Fitting an antibody to a basic helical surface

A surface rich in lysine and arginine poses a double problem: the charged tips need water or polar partners, while the stems beneath them and the nonpolar residues between them favor burial. Such a site, on an HTH domain-containing protein from Cytophagales, was the target of an antibody Fv. Every structure and outcome below came from computational prediction, and none was confirmed by experiment.

Target sequence: MEKYITRLAVVDKMIRRKATGSPKELSQKLQISESTVFRLMRTLKANMGLKIEWSAKHHSYVYTSDSQKFNLDRLILSSEE

Starting Fv: VH: QVQLVQSGAEVKKPGASVKVSCKASGYTITNYFIHWVRQAPGQGLEWIGEFYASTGNKNYNEKFKSKATMTVDTSTNTAYMELSSLRSEDTAVYYCASGGLGLRLLAMAYWGQGTLVTVSS VL: DIQMTQSPSSLSASVGDRVTITCSASSSVDSVYWYQQKPGKAPKLLIYDTSNLESGVPSRFSGSGSGTDYTFTISSLQPEDIATYYCQQDLDTPWTFGQGTKVEIK

The two are predicted to dock like this:
Amino acid sequence: MEKYITRLAVVDKMIRRKATGSPKELSQKLQISESTVFRLMRTLKANMGLKIEWSAKHHSYVYTSDSQKFNLDRLILSSEE
Amino acid sequence: QVQLVQSGAEVKKPGASVKVSCKASGYTITNYFIHWVRQAPGQGLEWIGEFYASTGNKNYNEKFKSKATMTVDTSTNTAYMELSSLRSEDTAVYYCASGGLGLRLLAMAYWGQGTLVTVSS
Amino acid sequence: DIQMTQSPSSLSASVGDRVTITCSASSSVDSVYWYQQKPGKAPKLLIYDTSNLESGVPSRFSGSGSGTDYTFTISSLQPEDIATYYCQQDLDTPWTFGQGTKVEIK
């Protein structure tokens, strides 16, 4: 629960730093399963509306738009209600 | 156990360059962020940049972008930072630091002992 | 750049005292990290992600906060806690540290 929210924040920072690597590499860095990585990515993309795509140039997921920004407050309020 | 061991102190004249090394043991350096941080005498900590060798990503503090060059030699598990065109205000202790795994990935969890670079005429 | 302002810049307290250091960010950040630096030594991570203790760090150290205001607390100051303490943000580059808080025993 709190770890999931913390992991979302870490993944956001990794994407902004262009340092996620592949889903497998990210799962190893975070010490979680690949399925949890995909779930975290879906939360960022679908639930939080962030525009994320793979960049071969950077070997990383990257944000492709700044129209929406990561905001833990929205996620916390949503889970409450 | 994780250790970061840095090269020894350097005394340089203005205009010279210096290359500081940071050898890691107890883990593979390419799997972690490697940071460089400086501390001028009697001053606080100032972030120079970070390197993540597995993706090739480098992020520099804009203040140091023309001064510092970060590299990693994966065959020796060693990070390097070269400072060019040294001036007296570059006199400082230079630290390397690295992240951990999991929730500590973005922290500066392990630190080298520091390398004093003195620039004097 | 996000500026991190620590308060106080220095303090003197007795063994057993509760010590509180604040760190204020110029704009909202997600979390902060706290480091201890003893004279002549490298910094040491104490607290990551605002409130998580690094392994081997005594439980008298704690952190809390959100947004722009963060707090670091030593519940019962010990002689070995003489050091300078730094907060740090990693939300936006450059990663910035507070100016430091020097803690002494009187």
């Amino acid at each position: 629960m709190e770890k999931y929210i913390t992991r979302l924040a870490v993944v956001d920072k990794m994407i902004r730093r262009k340092a996620t690597g592949s889903p497998k590499e990210l799962s190893q860095k975070l010490q979680i399963s690949e399925s949890t990585v995909f779930r975290l990515m879906r939360t960022l993309k679908a639930n939080m509306g962030l525009k994320i795509e793979w960049s071969a140039k950077h070997h990383s997921y990257v944000y492709t738009s700044d129209s929406q920004k990561f905001n833990l407050d929205r996620l916390i309020l949503s889970s409450e209600e | 156990q994780v250790q970061l061991v840095q090269s020894g102190a350097e005394v340089k004249k203005p205009g010279a360059s210096v290359k500081v090394s940071c050898k890691a043991s107890g883990y593979t350096i390419t799997n972690y962020f490697i940071h460089w941080v400086r501390q001028a005498p009697g001053q606080g900590l100032e972030w120079i940049g970070e390197f993540y060798a597995s993706t090739g990503n480098k992020n520099y503090n804009e203040k140091f972008k023309s001064k510092a060059t970060m590299t990693v030699d994966t065959s020796t598990n060693t990070a390097y930072m070269e400072l060019s065109s040294l001036r007296s205000e570059d006199t400082a202790v230079y630290y390397c630091a690295s992240g951990g795994l999991g929730l500590r990935l973005l922290a500066m969890a392990y630190w080298g002992q520091g390398t004093l670079v003195t620039v004097s005429s | 750049d996000i500026q991190m302002t620590q308060s106080p810049s220095s303090l003197s307290a007795s063994v057993g005292d509760r010590v509180t250091i604040t760190c204020s960010a110029s704009s909202s950040v997600d979390s902060v990290y706290w480091y201890q630096q003893k004279p002549g030594k490298a910094p040491k991570l104490l607290i990551y992600d605002t409130s998580n203790l690094e392994s081997g760090v005594p439980s008298r150290f704690s952190g809390s906060g959100s947004g722009t205001d963060y707090t670091f607390t030593i519940s019962s100051l010990q002689p070995e806690d003489i050091a300078t303490y730094y907060c740090q943000q990693d939300l936006d580059t450059p990663w910035t540290f507070g100016q430091g808080t020097k803690v002494e025993i009187k």

Numbering runs sequentially along each chain. H: and L: mark the antibody's heavy and light chains, and target residues carry no prefix. Each candidate was built on the running best, initially the starting Fv, and compared with it.

The first candidate was H:L101H + H:G102F, in CDR-H3. H:Leu101 had rested against Lys29 and Gln31, and H:Gly102 had made a backbone-to-backbone hydrogen bond with Lys29. It scored below the starting Fv and yielded no reliable binding mode. A phenyl ring may not fit where the backbones meet, though the histidine could also have been responsible.

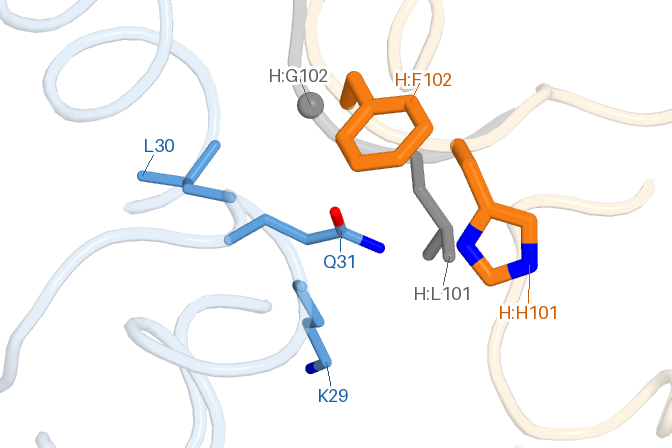
H:L101H + H:G102F near Lys29, Leu30 and Gln31, with old side chains in gray, new ones in orange and target residues in blue. In every panel, a dashed line is a polar contact in that particular model; some don't hold up in repeat predictions, and the text doesn't count them.

In H:T55L + L:D92E, the CDR-H2 threonine had lain against Ala19 and His59, while the CDR-L3 aspartate had only grazed Arg16. The modelled interaction was essentially unchanged. Leucine kept the same partners and glutamate found no lasting one, so the added length apparently bought nothing.

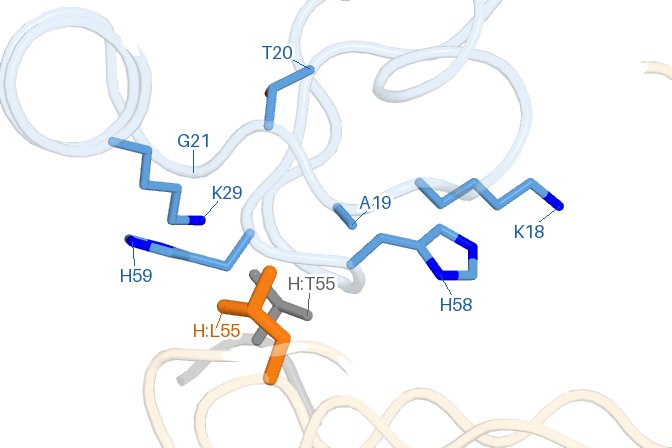
H:T55L among Lys18, Ala19, Thr20, Lys29 and His59.

H:L106R + L:D92S replaced the CDR-H3 leucine lying across Val10, Lys13 and Arg17, along with that same peripheral aspartate. The pair was predicted to destabilize the complex severely, and no dependable pose emerged. Arginine probably brought positive charge into a nonpolar contact already flanked by cations.

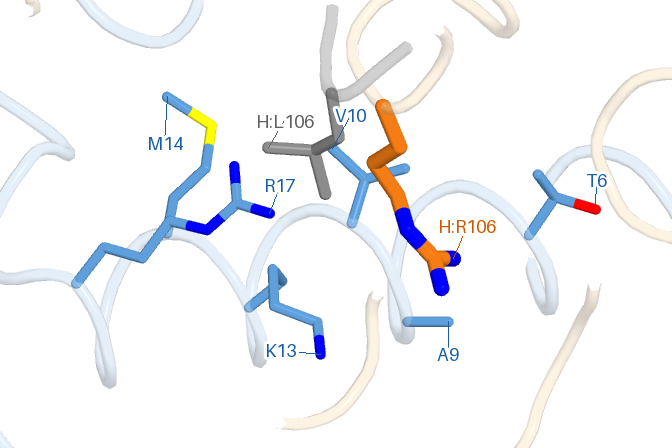
H:L106R beside Val10, Lys13, Met14 and Arg17.

Next came H:N31D + H:S54H + L:W95Y. H:Asn31 in CDR-H1 had brushed Lys29, H:Ser54 had brushed Lys29 and His59, and L:Trp95 had leaned on Arg17. This candidate scored above the running best and replaced it. H:Asp31 formed a salt bridge with Lys29, H:His54 reached Glu25, and L:Tyr95 added a hydrogen bond to its packing on Arg17. Better pairing with the basic residues plausibly helped, but no single mutation could take the credit.

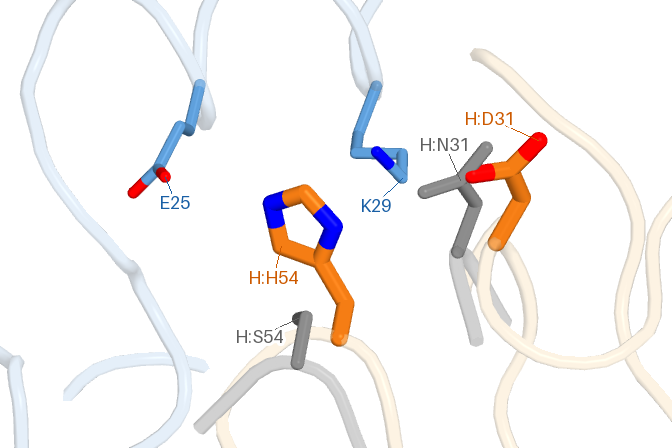
H:N31D and H:S54H with Glu25 and Lys29.

H:L105Q + H:L106P altered adjacent leucines, the first touching Met14 and Lys29, the second Val10, Lys13, Met14 and Arg17. The modelled interaction became much weaker, and the Fv could not be placed with confidence. Glutamine likely suited the nonpolar patch poorly, and proline may have distorted the loop.

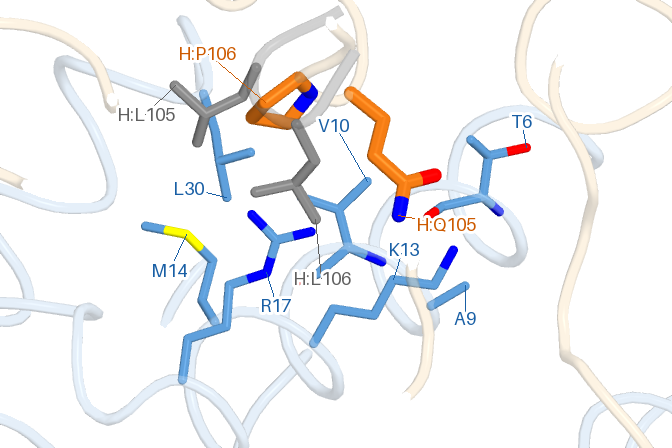
H:L105Q + H:L106P laid onto the earlier design's pose, near Val10, Lys13, Met14 and Arg17.

In H:F33W + L:L91I, the CDR-H1 phenylalanine had covered Met14, Arg17 and Ala19, and the CDR-L3 leucine had met Arg16 through packing and a backbone hydrogen bond. The result was expected to be a weaker binder. Tryptophan lost Met14, isoleucine lost the hydrogen bond, and the H:Asp31 salt bridge disappeared. Perhaps the larger ring could not sit as deeply.

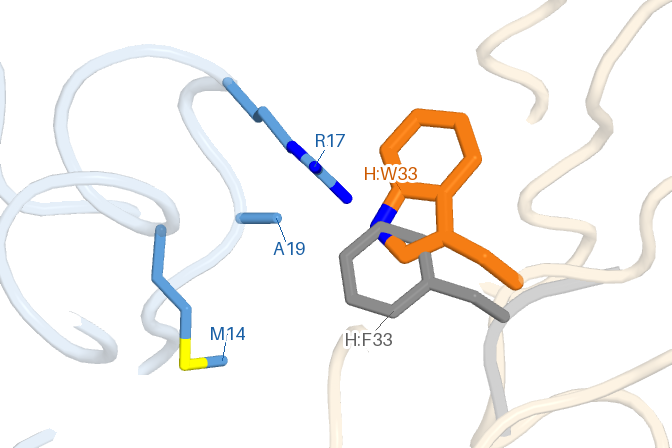
H:F33W against Met14, Arg17 and Ala19.

L:S31T added a methyl group to a CDR-L1 serine that hydrogen-bonded to Lys13. It was predicted to stabilize the complex and was carried forward. Threonine kept that bond, L:Leu91 now touched Lys13, and L:Asp30 bonded to the backbone of Leu72, although hydrogen bonds to Thr6 and Arg16 went. The branched side chain may have steadied the loop while preserving the hydroxyl.

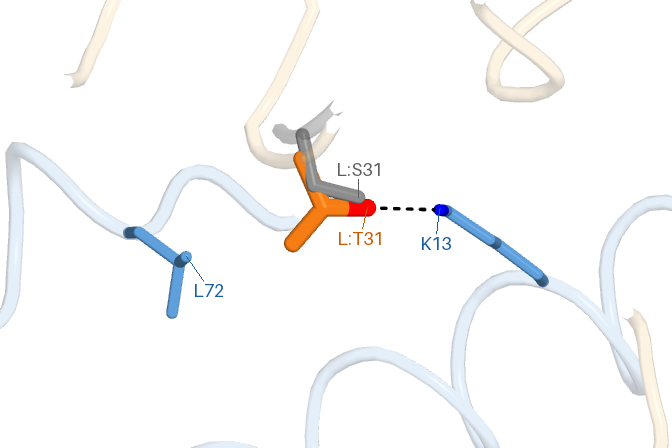
L:S31T with Lys13 and Leu72.

H:Y52F + L:D49T changed a CDR-H2 tyrosine resting on Ala19 and a CDR-L2 aspartate resting on Thr6. The modelled interaction grew stronger, making this the running best. H:Phe52 touched Lys29 as well as Ala19, and L:Thr49 stayed on Thr6. L:Asp30 left Leu72 for Ala9 and a salt bridge with Lys13. Shedding a hydroxyl and a charge may have made these packing positions cheaper to bury.

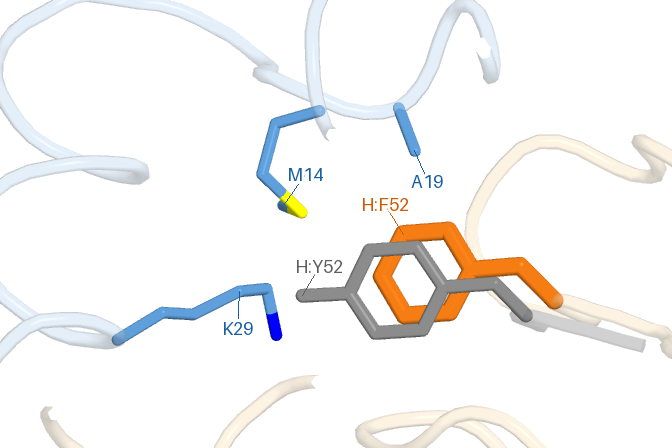
H:Y52F among Met14, Ala19 and Lys29.

H:F33I + H:G102F + L:D90A removed the ring over Met14, Arg17 and Ala19, the glycine bonded to Lys29, and a CDR-L3 aspartate that formed salt bridges with both Lys13 and Arg17. It scored far below the running best, with no trustworthy pose. Lost packing, crowding and lost charge pairing were all possible causes.

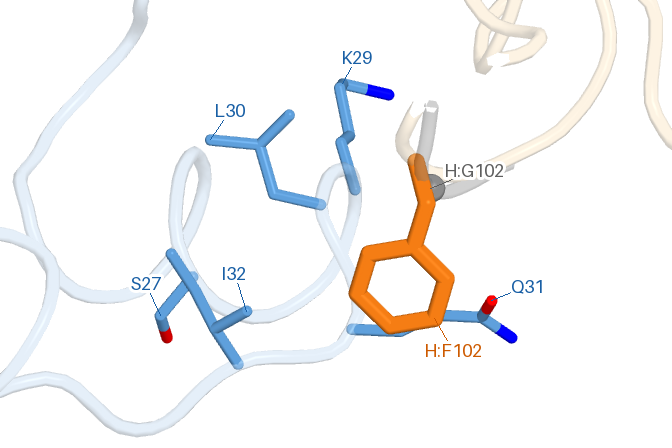
H:G102F laid onto the earlier design's pose, near Lys29, Leu30 and Gln31.

H:F52W enlarged the ring that lay on Ala19 and Lys29. Predicted stability stayed about level, and phenylalanine was retained. Tryptophan traded Lys29 for Met14, while L:Asp30 swung from Lys13 back to Leu72. The position seemed to have room for either ring.

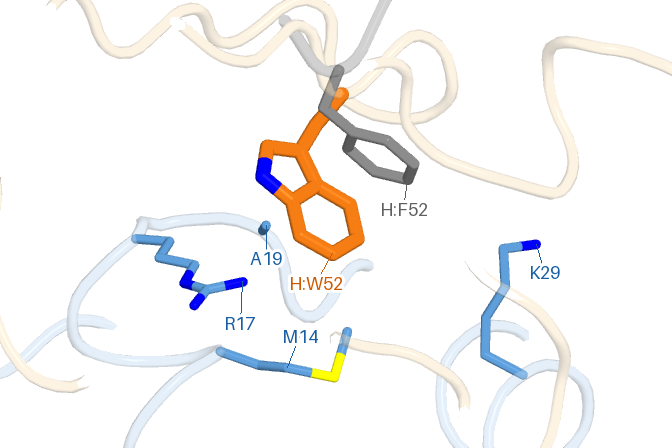
H:F52W with Met14, Arg17, Ala19 and Lys29.

H:L106I + L:S51G + L:D90E involved the leucine over Val10 and Met14, a CDR-L2 serine skimming Glu2, and the aspartate between Lys13 and Arg17. The combination was predicted to destabilize the complex. Isoleucine kept all the leucine's partners and glycine made no stable contact, while glutamate held Arg17 but lost Lys13. The longer acid was the likeliest cause, since it preserved the charge but not its placement.

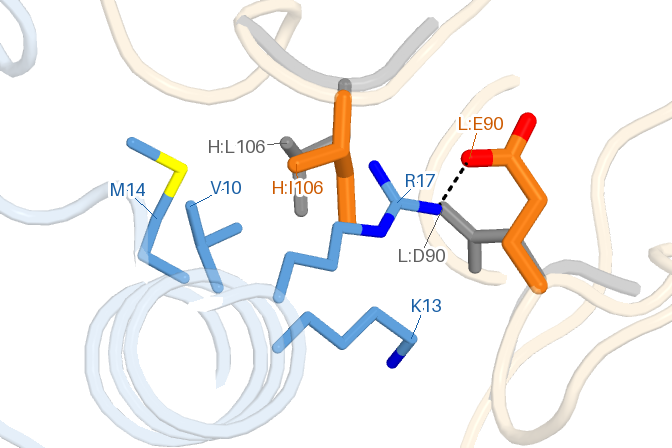
H:L106I and L:D90E with Val10, Lys13, Met14 and Arg17.

H:E50P + L:D30R exchanged acids that were salt-bridged to Arg17 and Lys13, respectively; L:Asp30 also touched Ala9 and lay near Asp12. A far weaker binder was expected, and no convincing arrangement was found. Proline could not pair with Arg17 and may have disturbed its own strand, while arginine may have been repelled by Lys13.

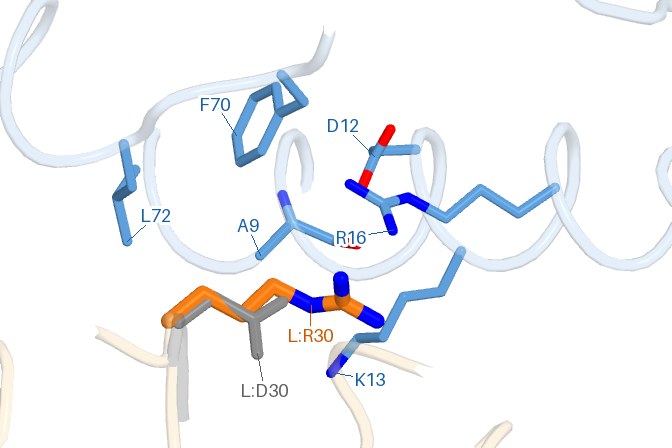
L:D30R laid onto the earlier design's pose, near Ala9, Asp12, Lys13 and Arg16.

H:F52L + H:G102A + L:D90E revisited the ring on Ala19 and Lys29, the glycine at Lys29, and the bridging aspartate. The modelled interaction weakened greatly. Alanine preserved the backbone bond, but leucine lost Ala19 and glutamate again lost Lys13. That recurring loss supported a preference for aspartate, though the other mutations may have added to the cost.

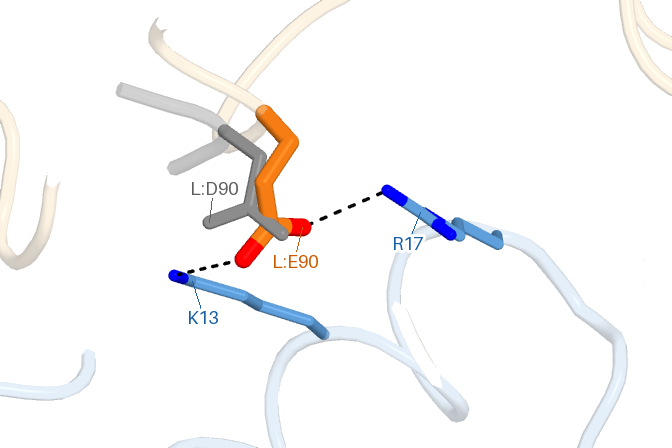
L:D90E with Lys13 and Arg17.

In H:L106E + L:D90W, both old residues had touched Lys13 and Arg17, the leucine also covering Val10 and Met14. The candidate scored far below the running best and had no well-defined pose. It probably buried a charge against nonpolar residues while putting a bulky ring where an acid was needed.

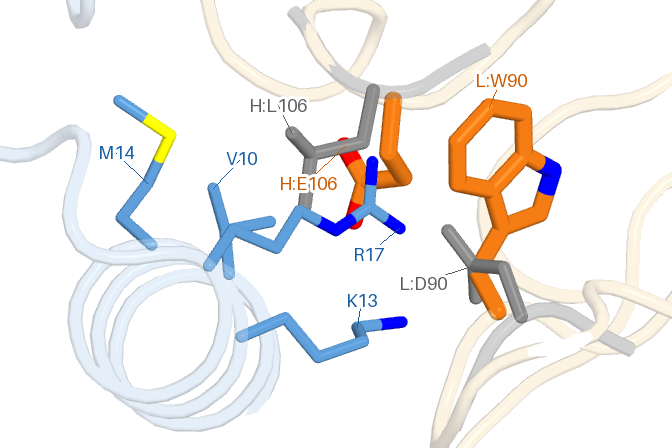
H:L106E + L:D90W laid onto the earlier design's pose, with Val10, Lys13, Met14 and Arg17.

L:D30V + L:Y33F + L:Y95Q replaced the aspartate at Ala9 and Lys13, a tyrosine just reaching Lys13, and the tyrosine bonded to Arg17. It scored about even and was not kept. Valine settled on Ala9 and Phe70, phenylalanine made no regular contact, and glutamine only brushed Arg17. Nonpolar packing, together with relief from the like charge of Asp12, may have offset the lost polar contacts.

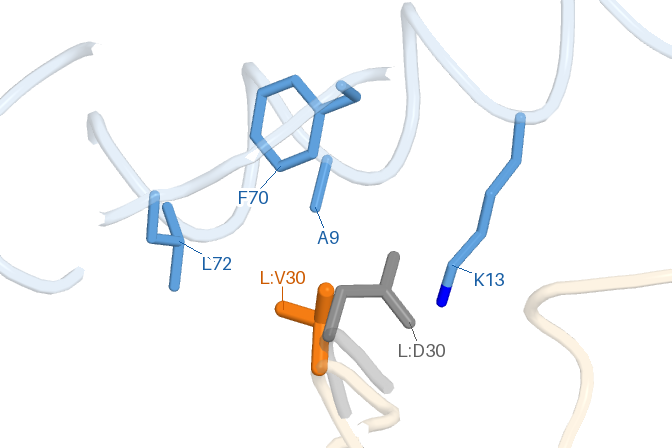
L:D30V among Ala9, Lys13, Phe70 and Leu72.

H:N57I + H:N59S changed CDR-H2 asparagines, the first touching Lys18 and bonding to the Arg17 backbone, the second grazing Arg17. Expected binding hardly moved, and the running best stood. Isoleucine kept only the Lys18 contact and serine had no consistent partner, suggesting that the hydrogen bond contributed little.

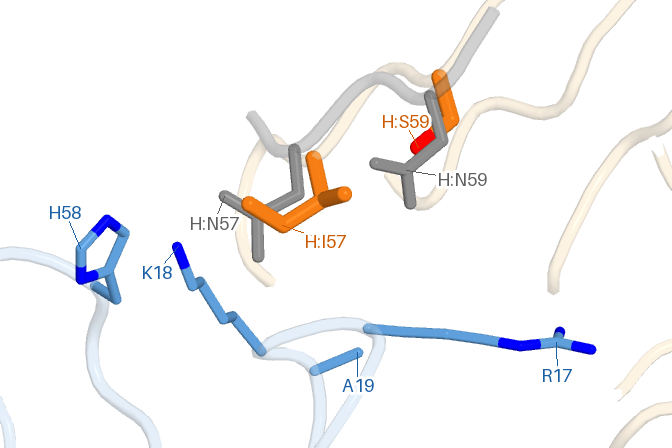
H:N57I + H:N59S near Arg17, Lys18, Ala19 and His58.

H:L101G + H:L105V trimmed the leucine on Lys29 and Gln31 and the leucine on Met14 and Lys29. The candidate was expected to be a stronger binder and became the running best. Glycine made only faint contact, and valine kept Met14. Meanwhile H:Thr30 gained a backbone hydrogen bond to Lys29, H:Phe33 shifted from Arg17 to Lys29, and H:Phe52 did the reverse. Less bulk may have allowed closer seating, but similar shifts had accompanied L:D30V + L:Y33F + L:Y95Q without benefit, so they did not fully explain the gain.

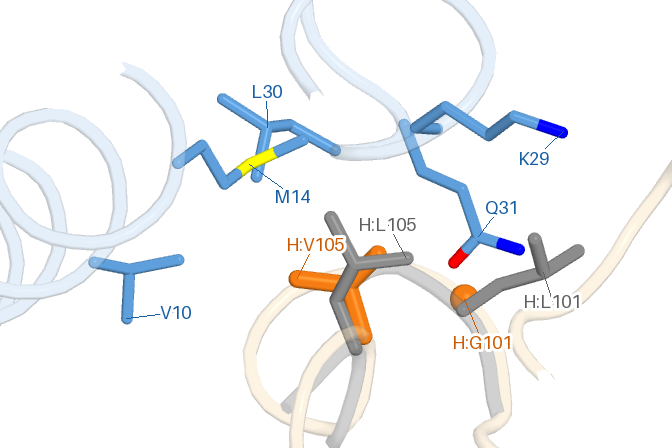
H:L101G + H:L105V near Val10, Met14, Lys29 and Gln31.

L:Y95Q alone tested the tyrosine that packed against and hydrogen-bonded to Arg17. The modelled interaction remained about as strong, and tyrosine stayed. Glutamine scarcely reached Arg17, implying that the tyrosine's contacts were dispensable here.

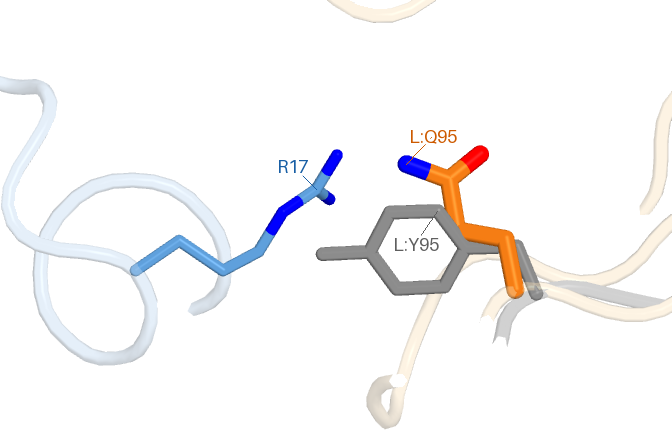
L:Y95Q beside Arg17.

The best design overall carried H:N31D + H:Y52F + H:S54H + H:L101G + H:L105V + L:S31T + L:D49T + L:W95Y. It scored far above the starting Fv, with a confidently predicted interface.

Final Fv: VH: QVQLVQSGAEVKKPGASVKVSCKASGYTITDYFIHWVRQAPGQGLEWIGEFFAHTGNKNYNEKFKSKATMTVDTSTNTAYMELSSLRSEDTAVYYCASGGGGLRVLAMAYWGQGTLVTVSS VL: DIQMTQSPSSLSASVGDRVTITCSASSSVDTVYWYQQKPGKAPKLLIYTTSNLESGVPSRFSGSGSGTDYTFTISSLQPEDIATYYCQQDLDTPYTFGQGTKVEIK

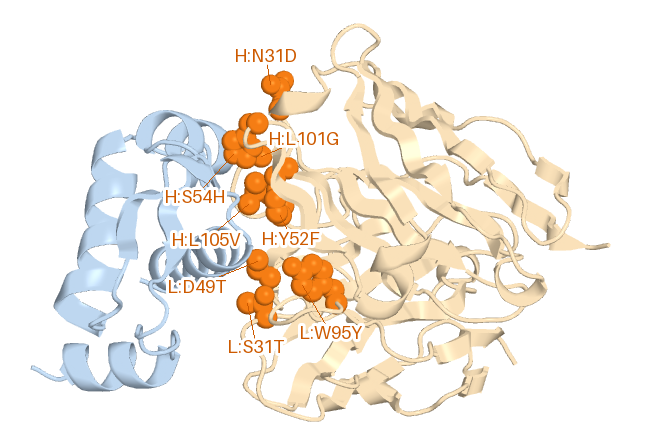
The whole final complex, with the target pale blue, the binder pale orange and side chains differing from the start as orange spheres.

For this target, the predictions favored a nonpolar center bordered by well-placed acids. H:Leu106 and H:Val105 covered the Val10 and Met14 patch, with H:Phe33 and an aromatic ring at H:52 over Ala19. The short acid L:Asp90 joined Lys13 and Arg17, supported by H:Glu50 at Arg17 and the hydroxyl of L:Thr31 at Lys13. Around Lys29, the favored combination was glycine at H:101 and H:102, with H:Asp31 and H:His54 nearby. H:55, H:57, H:59, L:30 and L:95 tolerated the particular swaps that scored level. The predictions argued against charge or proline at H:106, bulk at H:102, replacing H:Phe33 or H:Glu50, and lengthening or removing L:Asp90, though all these warnings came from candidates bearing several mutations at once.